Shaping a minibinder against a Porphyromonas DUF4348 protein

The starting design is a 90-residue minibinder that lays its first two helices against a DUF4348 domain-containing protein from Porphyromonas. The structures here are computed, and every binding outcome is judged from those models rather than measured.

The target sequence, possibly one domain of the protein, is: MRHFLFFGLFLSILFAACNKNNVEEFDLFMKQFNEDLSFQKSRVIFPLKYEGYDIETDSLMLQEIPEEEWEEVDLSWDPSYKTRETDAYDREIIERKDTTIVHFQGVNNGINLEAVFVCKEGKWFLLHLSDRSM

The starting binder is: SPEELVKYLLNQMSASVKKIAKENPNDIEVFIRKLAKLLALYFKMQGVTDEELIREVSRELAEKYSKYIPLSEEEIDELIKQVEEFMKEQ

Modelled complex:
Amino acid sequence: MRHFLFFGLFLSILFAACNKNNVEEFDLFMKQFNEDLSFQKSRVIFPLKYEGYDIETDSLMLQEIPEEEWEEVDLSWDPSYKTRETDAYDREIIERKDTTIVHFQGVNNGINLEAVFVCKEGKWFLLHLSDRSM
Amino acid sequence: SPEELVKYLLNQMSASVKKIAKENPNDIEVFIRKLAKLLALYFKMQGVTDEELIREVSRELAEKYSKYIPLSEEEIDELIKQVEEFMKEQ
């Protein structure tokens, strides 16, 4: 009698919906997002939901930005941004299970920007951008 | 004082002026109109009604913002005219 012993390697595929165990670190993601513009575009969910204050109409204008109309953004922040002379702003990060909200609030200026990131398959993506700056 | 108002408005408006300039970098007429509307909005919020103060501050700010889109003297005069027109609107 010949016995064939197959040792099957069971690859356990962890279906980690966006939970903490298999999610890229948000701070490291945000650094790359701001420094590598090709990476930035690859991490936007298109069409991007955008709302912006429009001085011409004095109203919030809602739009969806398609990939072919994408323009780079800069969401950089460090503590020196709070105290610099021009365009100073503070940053608030609100972390939830599968979303992270980044809010920039001007220090003695009209800056008001919010970015909503969602976690998909362990990776962060920009879903929504709101610019209510005046 | 005019100097204090210029400093305050320069700080308040800088991000919005940069955005307006980037939206239409080659359309000076649109830039003037949007900047004038923004200036009038801020003057109203600050309760500024003195015409000479409005003109002086508007001119100073236009010169400070020349790094985004430089304006000629005639274009600055047009800006000031439009600020005064927007100040009359509700």

On binder helix 1, Q12, S14 and A15 meet the target loops carrying D87, N108 and I111, while S16 and K19 hydrogen-bond to the target backbone. On helix 2, R33, K34, K37 and L38 gather around the target's I55 and E56, and L41 and Y42 rest against its M134. Each trial alters the current lead, which at first is this design.

How is A15F predicted to affect complex formation? It strongly favours it. The binder's alanine touches the target's I111 and bonds through its backbone to D87. Phenylalanine keeps both contacts and also reaches L113 and S133, suggesting that the ring fills a partly hydrophobic space the methyl group left open. The binder's K19 also gains a salt bridge to the target's D131. This becomes the current lead.

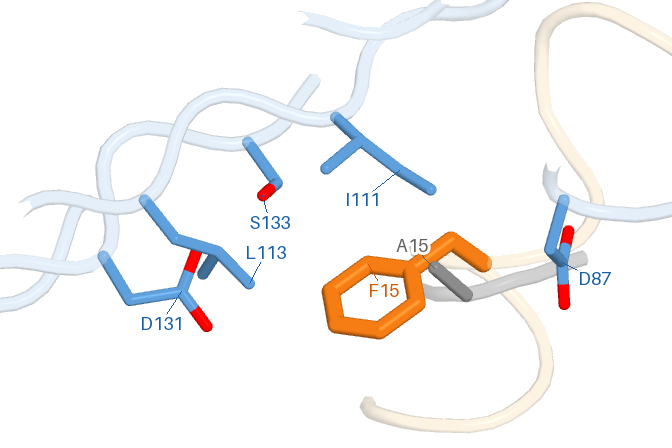
A15F beside target residues D87, I111, L113, D131 and S133, with the old side chain gray, the new one orange and the target's residues blue. In every panel, a dashed line is a polar contact in that particular model; only those that persist from model to model count as bonds in the text.

Is K34V/L38V positive, negative or null for affinity? Strongly negative, most likely. In the lead, both helix 2 residues lie against the target's I55, and K34 also touches E56. The variant has no reliable placement on the target. Valine may be too short to cover this loop, and it suits helices less well, but either substitution could be responsible.

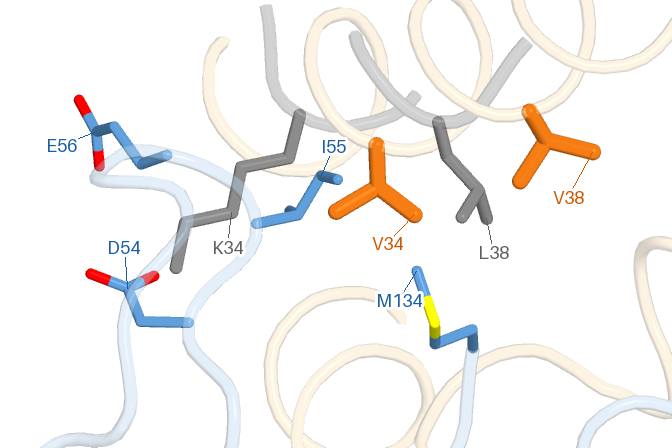
K34V/L38V overlaid on the lead's pose, near target residues D54, I55, E56 and M134.

What is the expected binding outcome of S16G/I20L? Probably improved binding. Both positions are on helix 1. Glycine gives up serine's hydrogen bond to the target's M134 and only grazes that residue, while position 20 just brushes I55 before and after. Elsewhere, the binder's Q12 settles against N108, and K19 adds contacts with D131 and the Y53 backbone. The helix may be seating more closely, though neither substitution is tested alone. Both are carried forward.

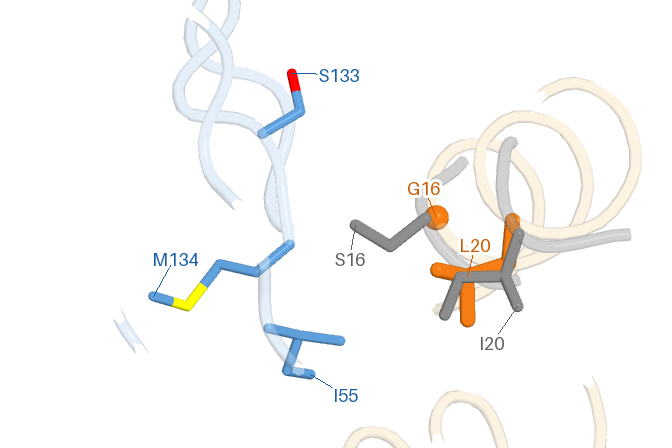
S16G/I20L with target residues I55, S133 and M134.

Does K19M give better affinity than the current lead has? No, predicted affinity is far poorer. This helix 1 lysine forms a salt bridge with the target's D131 and hydrogen-bonds to the backbone of Y53 and S133. Methionine has similar reach but no charged amino group, which probably explains why the model can no longer place the binder with confidence.

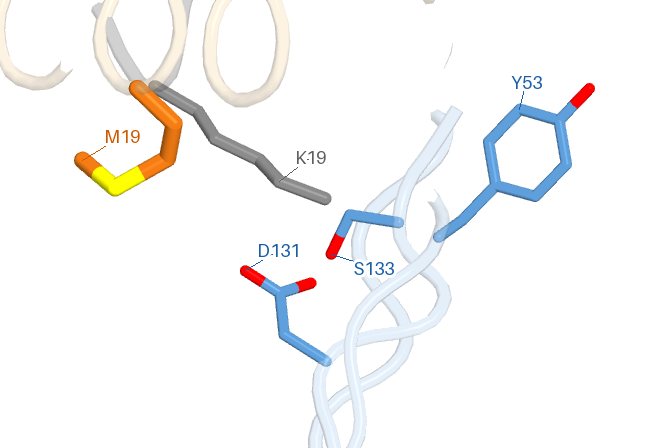
K19M near target residues Y53, D131 and S133.

How would R33I/K34Q/L38V change the interaction? It would weaken it greatly, by prediction, leaving no dependable pose. In the lead, R33 and K34 form salt bridges with the target's E56 and D54, and L38 touches I55 and M134. The variant removes positive charge facing an acidic stretch and shortens a hydrophobic contact, and any of these losses could matter.

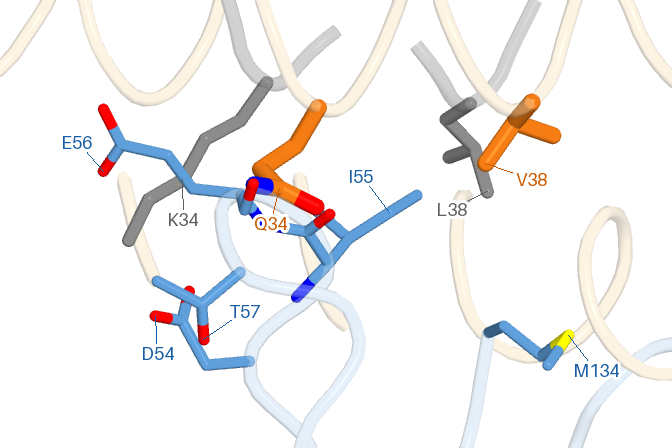
K34Q and L38V overlaid on the lead's pose, near target residues D54, I55, E56 and M134.

Should we expect N11G/F15E/K19Q to leave binding intact, or change it? Expect a large change for the worse. On helix 1, N11 hydrogen-bonds to the target's T86, F15 covers I111 and L113, and K19 pairs with D131. No convincing complex emerges without them. Glutamate is plausibly a poor match for a hydrophobic patch flanked by aspartates, although the other substitutions remove useful chemistry too.

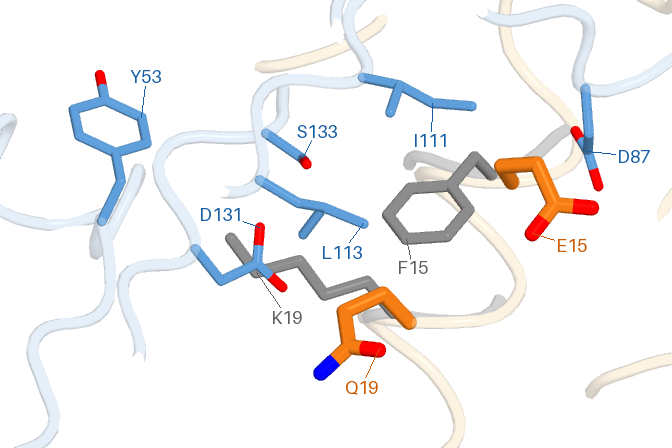
F15E and K19Q overlaid on the lead's pose, near target residues D87, I111, L113 and D131.

What does L41K do to complex formation? It is predicted to disfavour it strongly. The helix 2 leucine lies against the target's M134, whereas the lysine touches Y53 in a binder that now docks differently. A charge here seems hard to accommodate among the present neighbours, which include the binder's K37 one turn away.

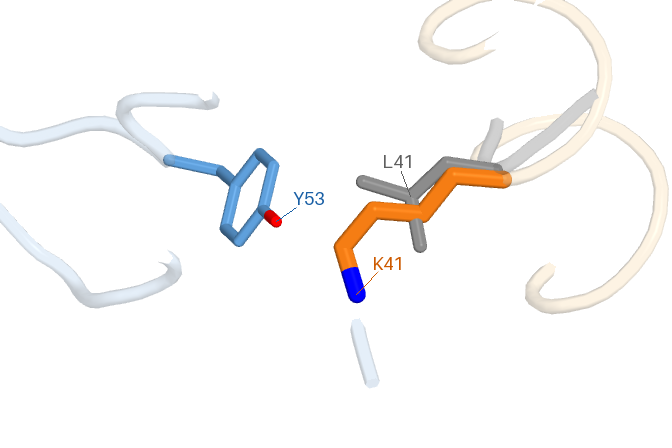
L41K near target residue Y53, with the old binder laid onto the variant's pose.

Would you rate L20K/K37D positive, negative or null for affinity? Very negative, most likely. The binder's L20 only skims the target's I55, but K37 rests on it and hydrogen-bonds to the backbone of I55 and E56. The variant's position is unresolved. Aspartate cannot donate those bonds and may be repelled by E56, though the new lysine at 20 could contribute.

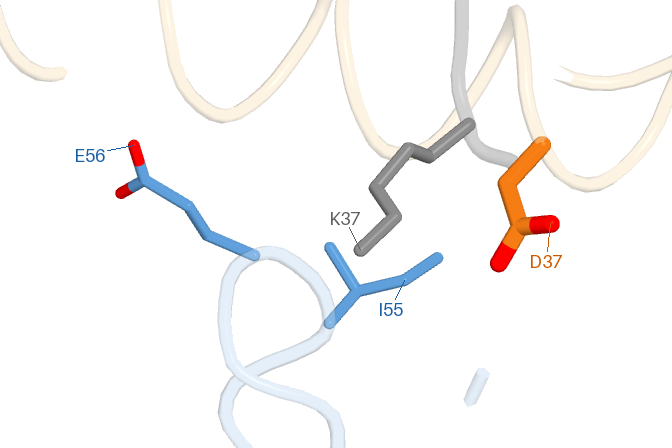
K37D overlaid on the lead's pose, beside target residues I55 and E56.

What binding outcome should L41F bring? Probably unchanged binding. Phenylalanine leans on the target's M134 just as leucine does, and the binder's F15 picks up a contact with D87. There appears to be room for a larger hydrophobe but little reward, so the lead keeps leucine.

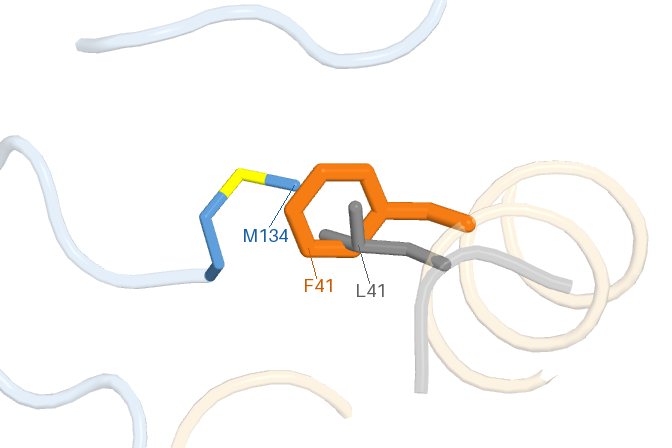
L41F beside target residue M134.

Does F15L improve on the current lead's affinity? No, it is predicted to be much poorer. The binder's ring spans the target's I111, L113 and S133, and with leucine the model finds no trustworthy pose. Hydrophobicity alone seems insufficient, and the ring's shape may matter. The contacts don't fully explain this, since the starting design docks with alanine here.

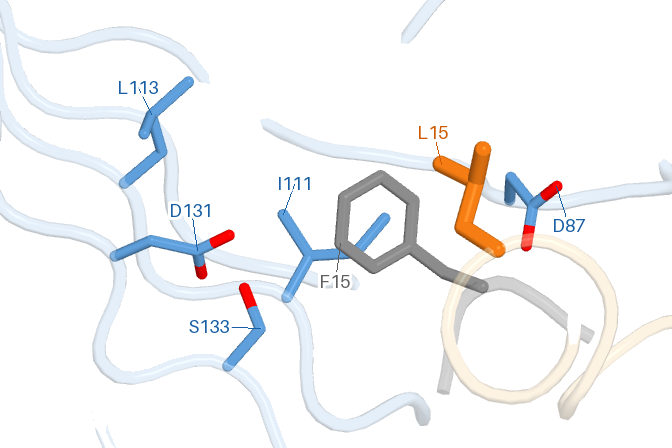
F15L among target residues D87, I111, L113 and S133.

How would the interaction respond to N11R/Q12Y/G16M? The model expects it to weaken sharply, and offers no firm placement. In the lead, N11 and Q12 hydrogen-bond to the target's T86 and N108, and G16 sits just off M134. All three replacements are bulkier, so crowding along helix 1 is a reasonable guess.

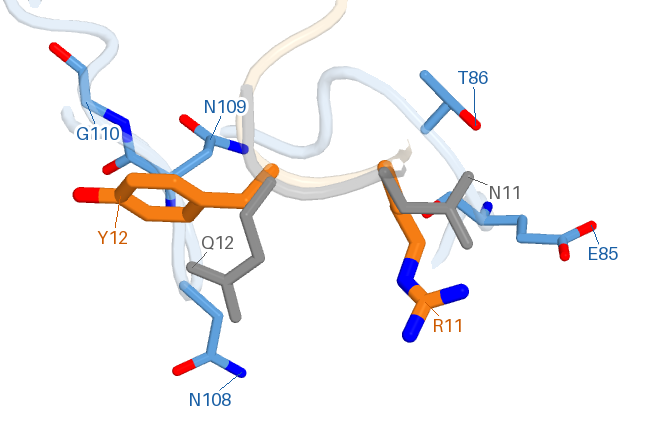
N11R and Q12Y overlaid on the lead's pose, near target residues T86, N108 and N109.

Will G16N/K18R/K34R preserve binding or change it? It is predicted to change it much for the worse. The binder's K18 and K34 form salt bridges with the target's D87 and D54. Arginine retains the charge, yet the docking becomes uncertain. Its broader tip may fit poorly, or asparagine at 16 may crowd M134, and this trial cannot separate the two.

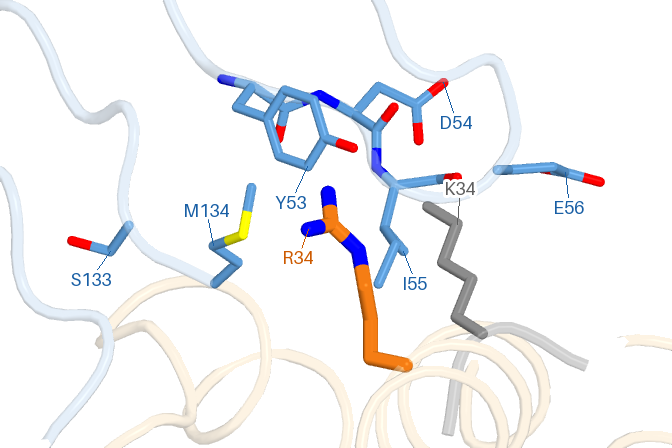
K34R overlaid on the lead's pose, near target residues D54, I55 and E56.

What is the predicted effect of K37H/A40V/L41K on complex formation? It favours it. On helix 2, histidine at 37 lies against the target's I55 and E56 without lysine's backbone hydrogen bonds, and position 40 makes no lasting contact either way. Where L41 touched just M134, K41 runs along I55 and M134, hydrogen-bonds to Y53 and forms a salt bridge with D58. The binder's M45 also reaches M134, while F15 trades L113 for D87 and K19 loses its bond to Y53.

L41K alone fared badly in the model, so its effect depends on the accompanying substitutions. Perhaps removing the charge at 37 lets the new lysine settle. All three enter the current lead.

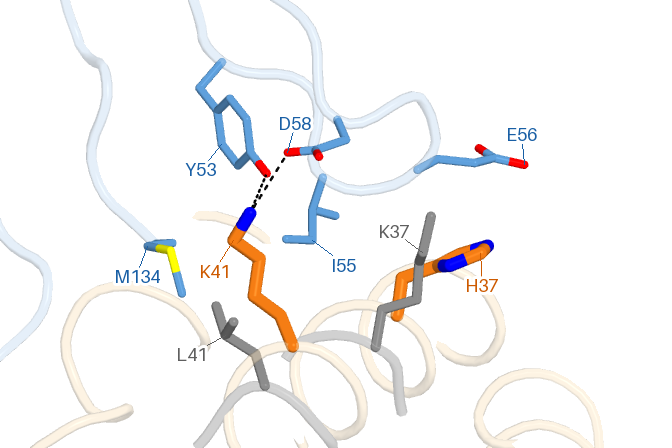
K37H and L41K with target residues Y53, I55, E56, D58 and M134.

Is L35F/Y65F a plus, a minus or null for affinity? Null, most likely. These positions, on helices 2 and 3, make no sustained contact with the target before or after, which fits the lack of effect. The binder's Q12 loses some contact with the target's N108, and the lead stays as it is.

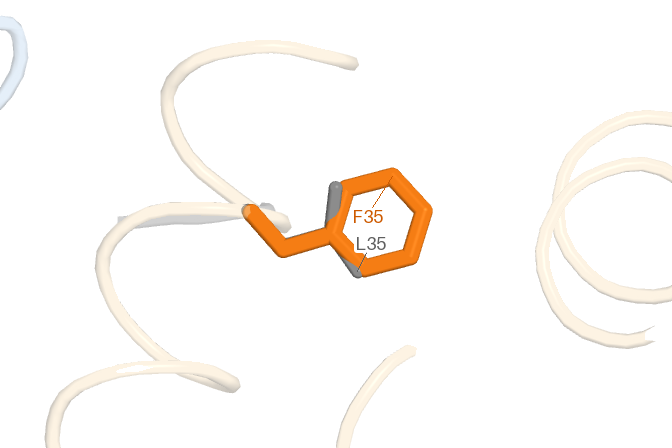
L35F, with no target residue close enough to be drawn.

What should we expect for binding from S14L/K19M/L38F? Probably greatly diminished binding, with no credible pose. The binder loses the groups that link S14 to the target's D87 and K19 to D131, and puts a ring where L38 fits against I55 and M134. K19M was damaging by itself in an earlier lead, so it may be enough to explain this.

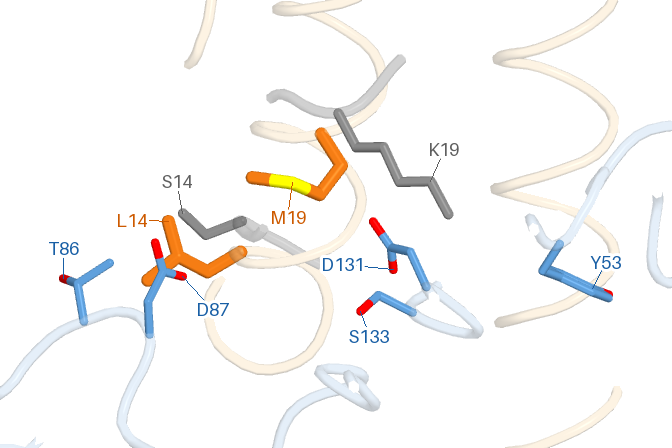
S14L and K19M overlaid on the lead's pose, near target residues D87, D131 and S133.

Does K19P/R33Y/K41L have better affinity than the current lead? No, far poorer by prediction. The three original side chains form salt bridges with the target's D131, E56 and D58, respectively. None of the replacements can do that, and proline may also distort helix 1. The model settles on no clear arrangement.

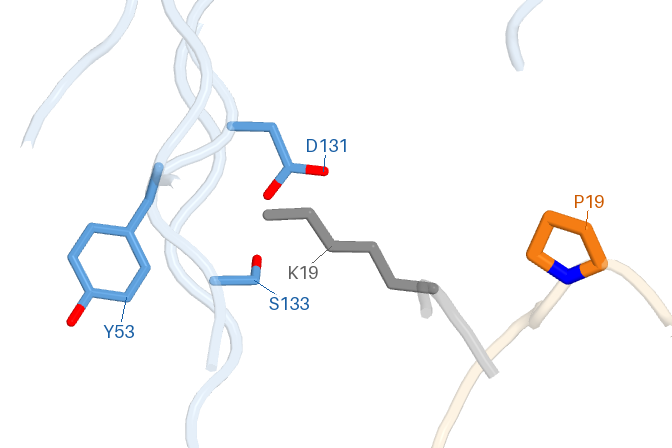
K19P overlaid on the lead's pose, near target residues Y53, D131 and S133.

How would P25G/H37K alter the interaction? It would be expected to weaken it severely. Position 25 lies in a binder loop and has no persistent target contact with either residue. H37 rests on the target's I55 and E56, but the restored lysine hardly reaches I55, and the binder shifts to another pose. As with L41K alone, lysines occupy both 37 and 41, hinting that they are incompatible, though a looser loop could also contribute.

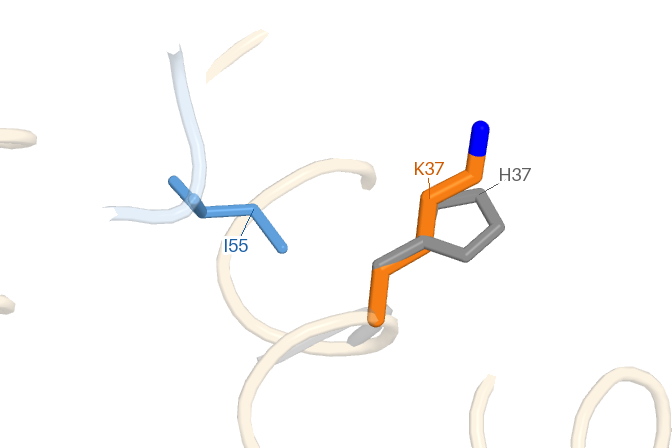
H37K near target residue I55, with the old binder laid onto the variant's pose.

The best design overall carries A15F/S16G/I20L/K37H/A40V/L41K. It has a confidently modelled interface and is predicted to bind far better than the start.

Its sequence is: SPEELVKYLLNQMSFGVKKLAKENPNDIEVFIRKLAHLLVKYFKMQGVTDEELIREVSRELAEKYSKYIPLSEEEIDELIKQVEEFMKEQ

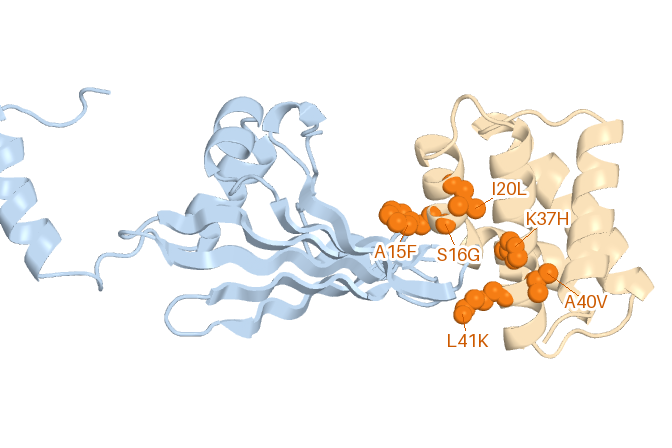
The whole final complex, with the target pale blue, the binder pale orange and the side chains that differ from the start as orange spheres.

For this target, the predictions favor hydrophobic contacts ringed by positive charges. On binder helix 1, the clearest preferences are phenylalanine at 15, against the target's I111 and S133, and lysine at 19, paired with D131. Polar Q12 holds N108, S14 and K18 engage D87, and position 16 seems best kept small.

On helix 2, the models favor L38, Y42 and M45 around the target's M134, with R33, K34 and H37 along I55 and E56. Position 41 accepts leucine or phenylalanine beside K37, or a lysine reaching the target's Y53 and D58 when accompanied by H37 and V40. The predictions argue against losing the ring at 15 or the charge at 19. From combined substitutions, they also caution against acidic residues at 15 or 37, valine at 38, and lysines at both 37 and 41.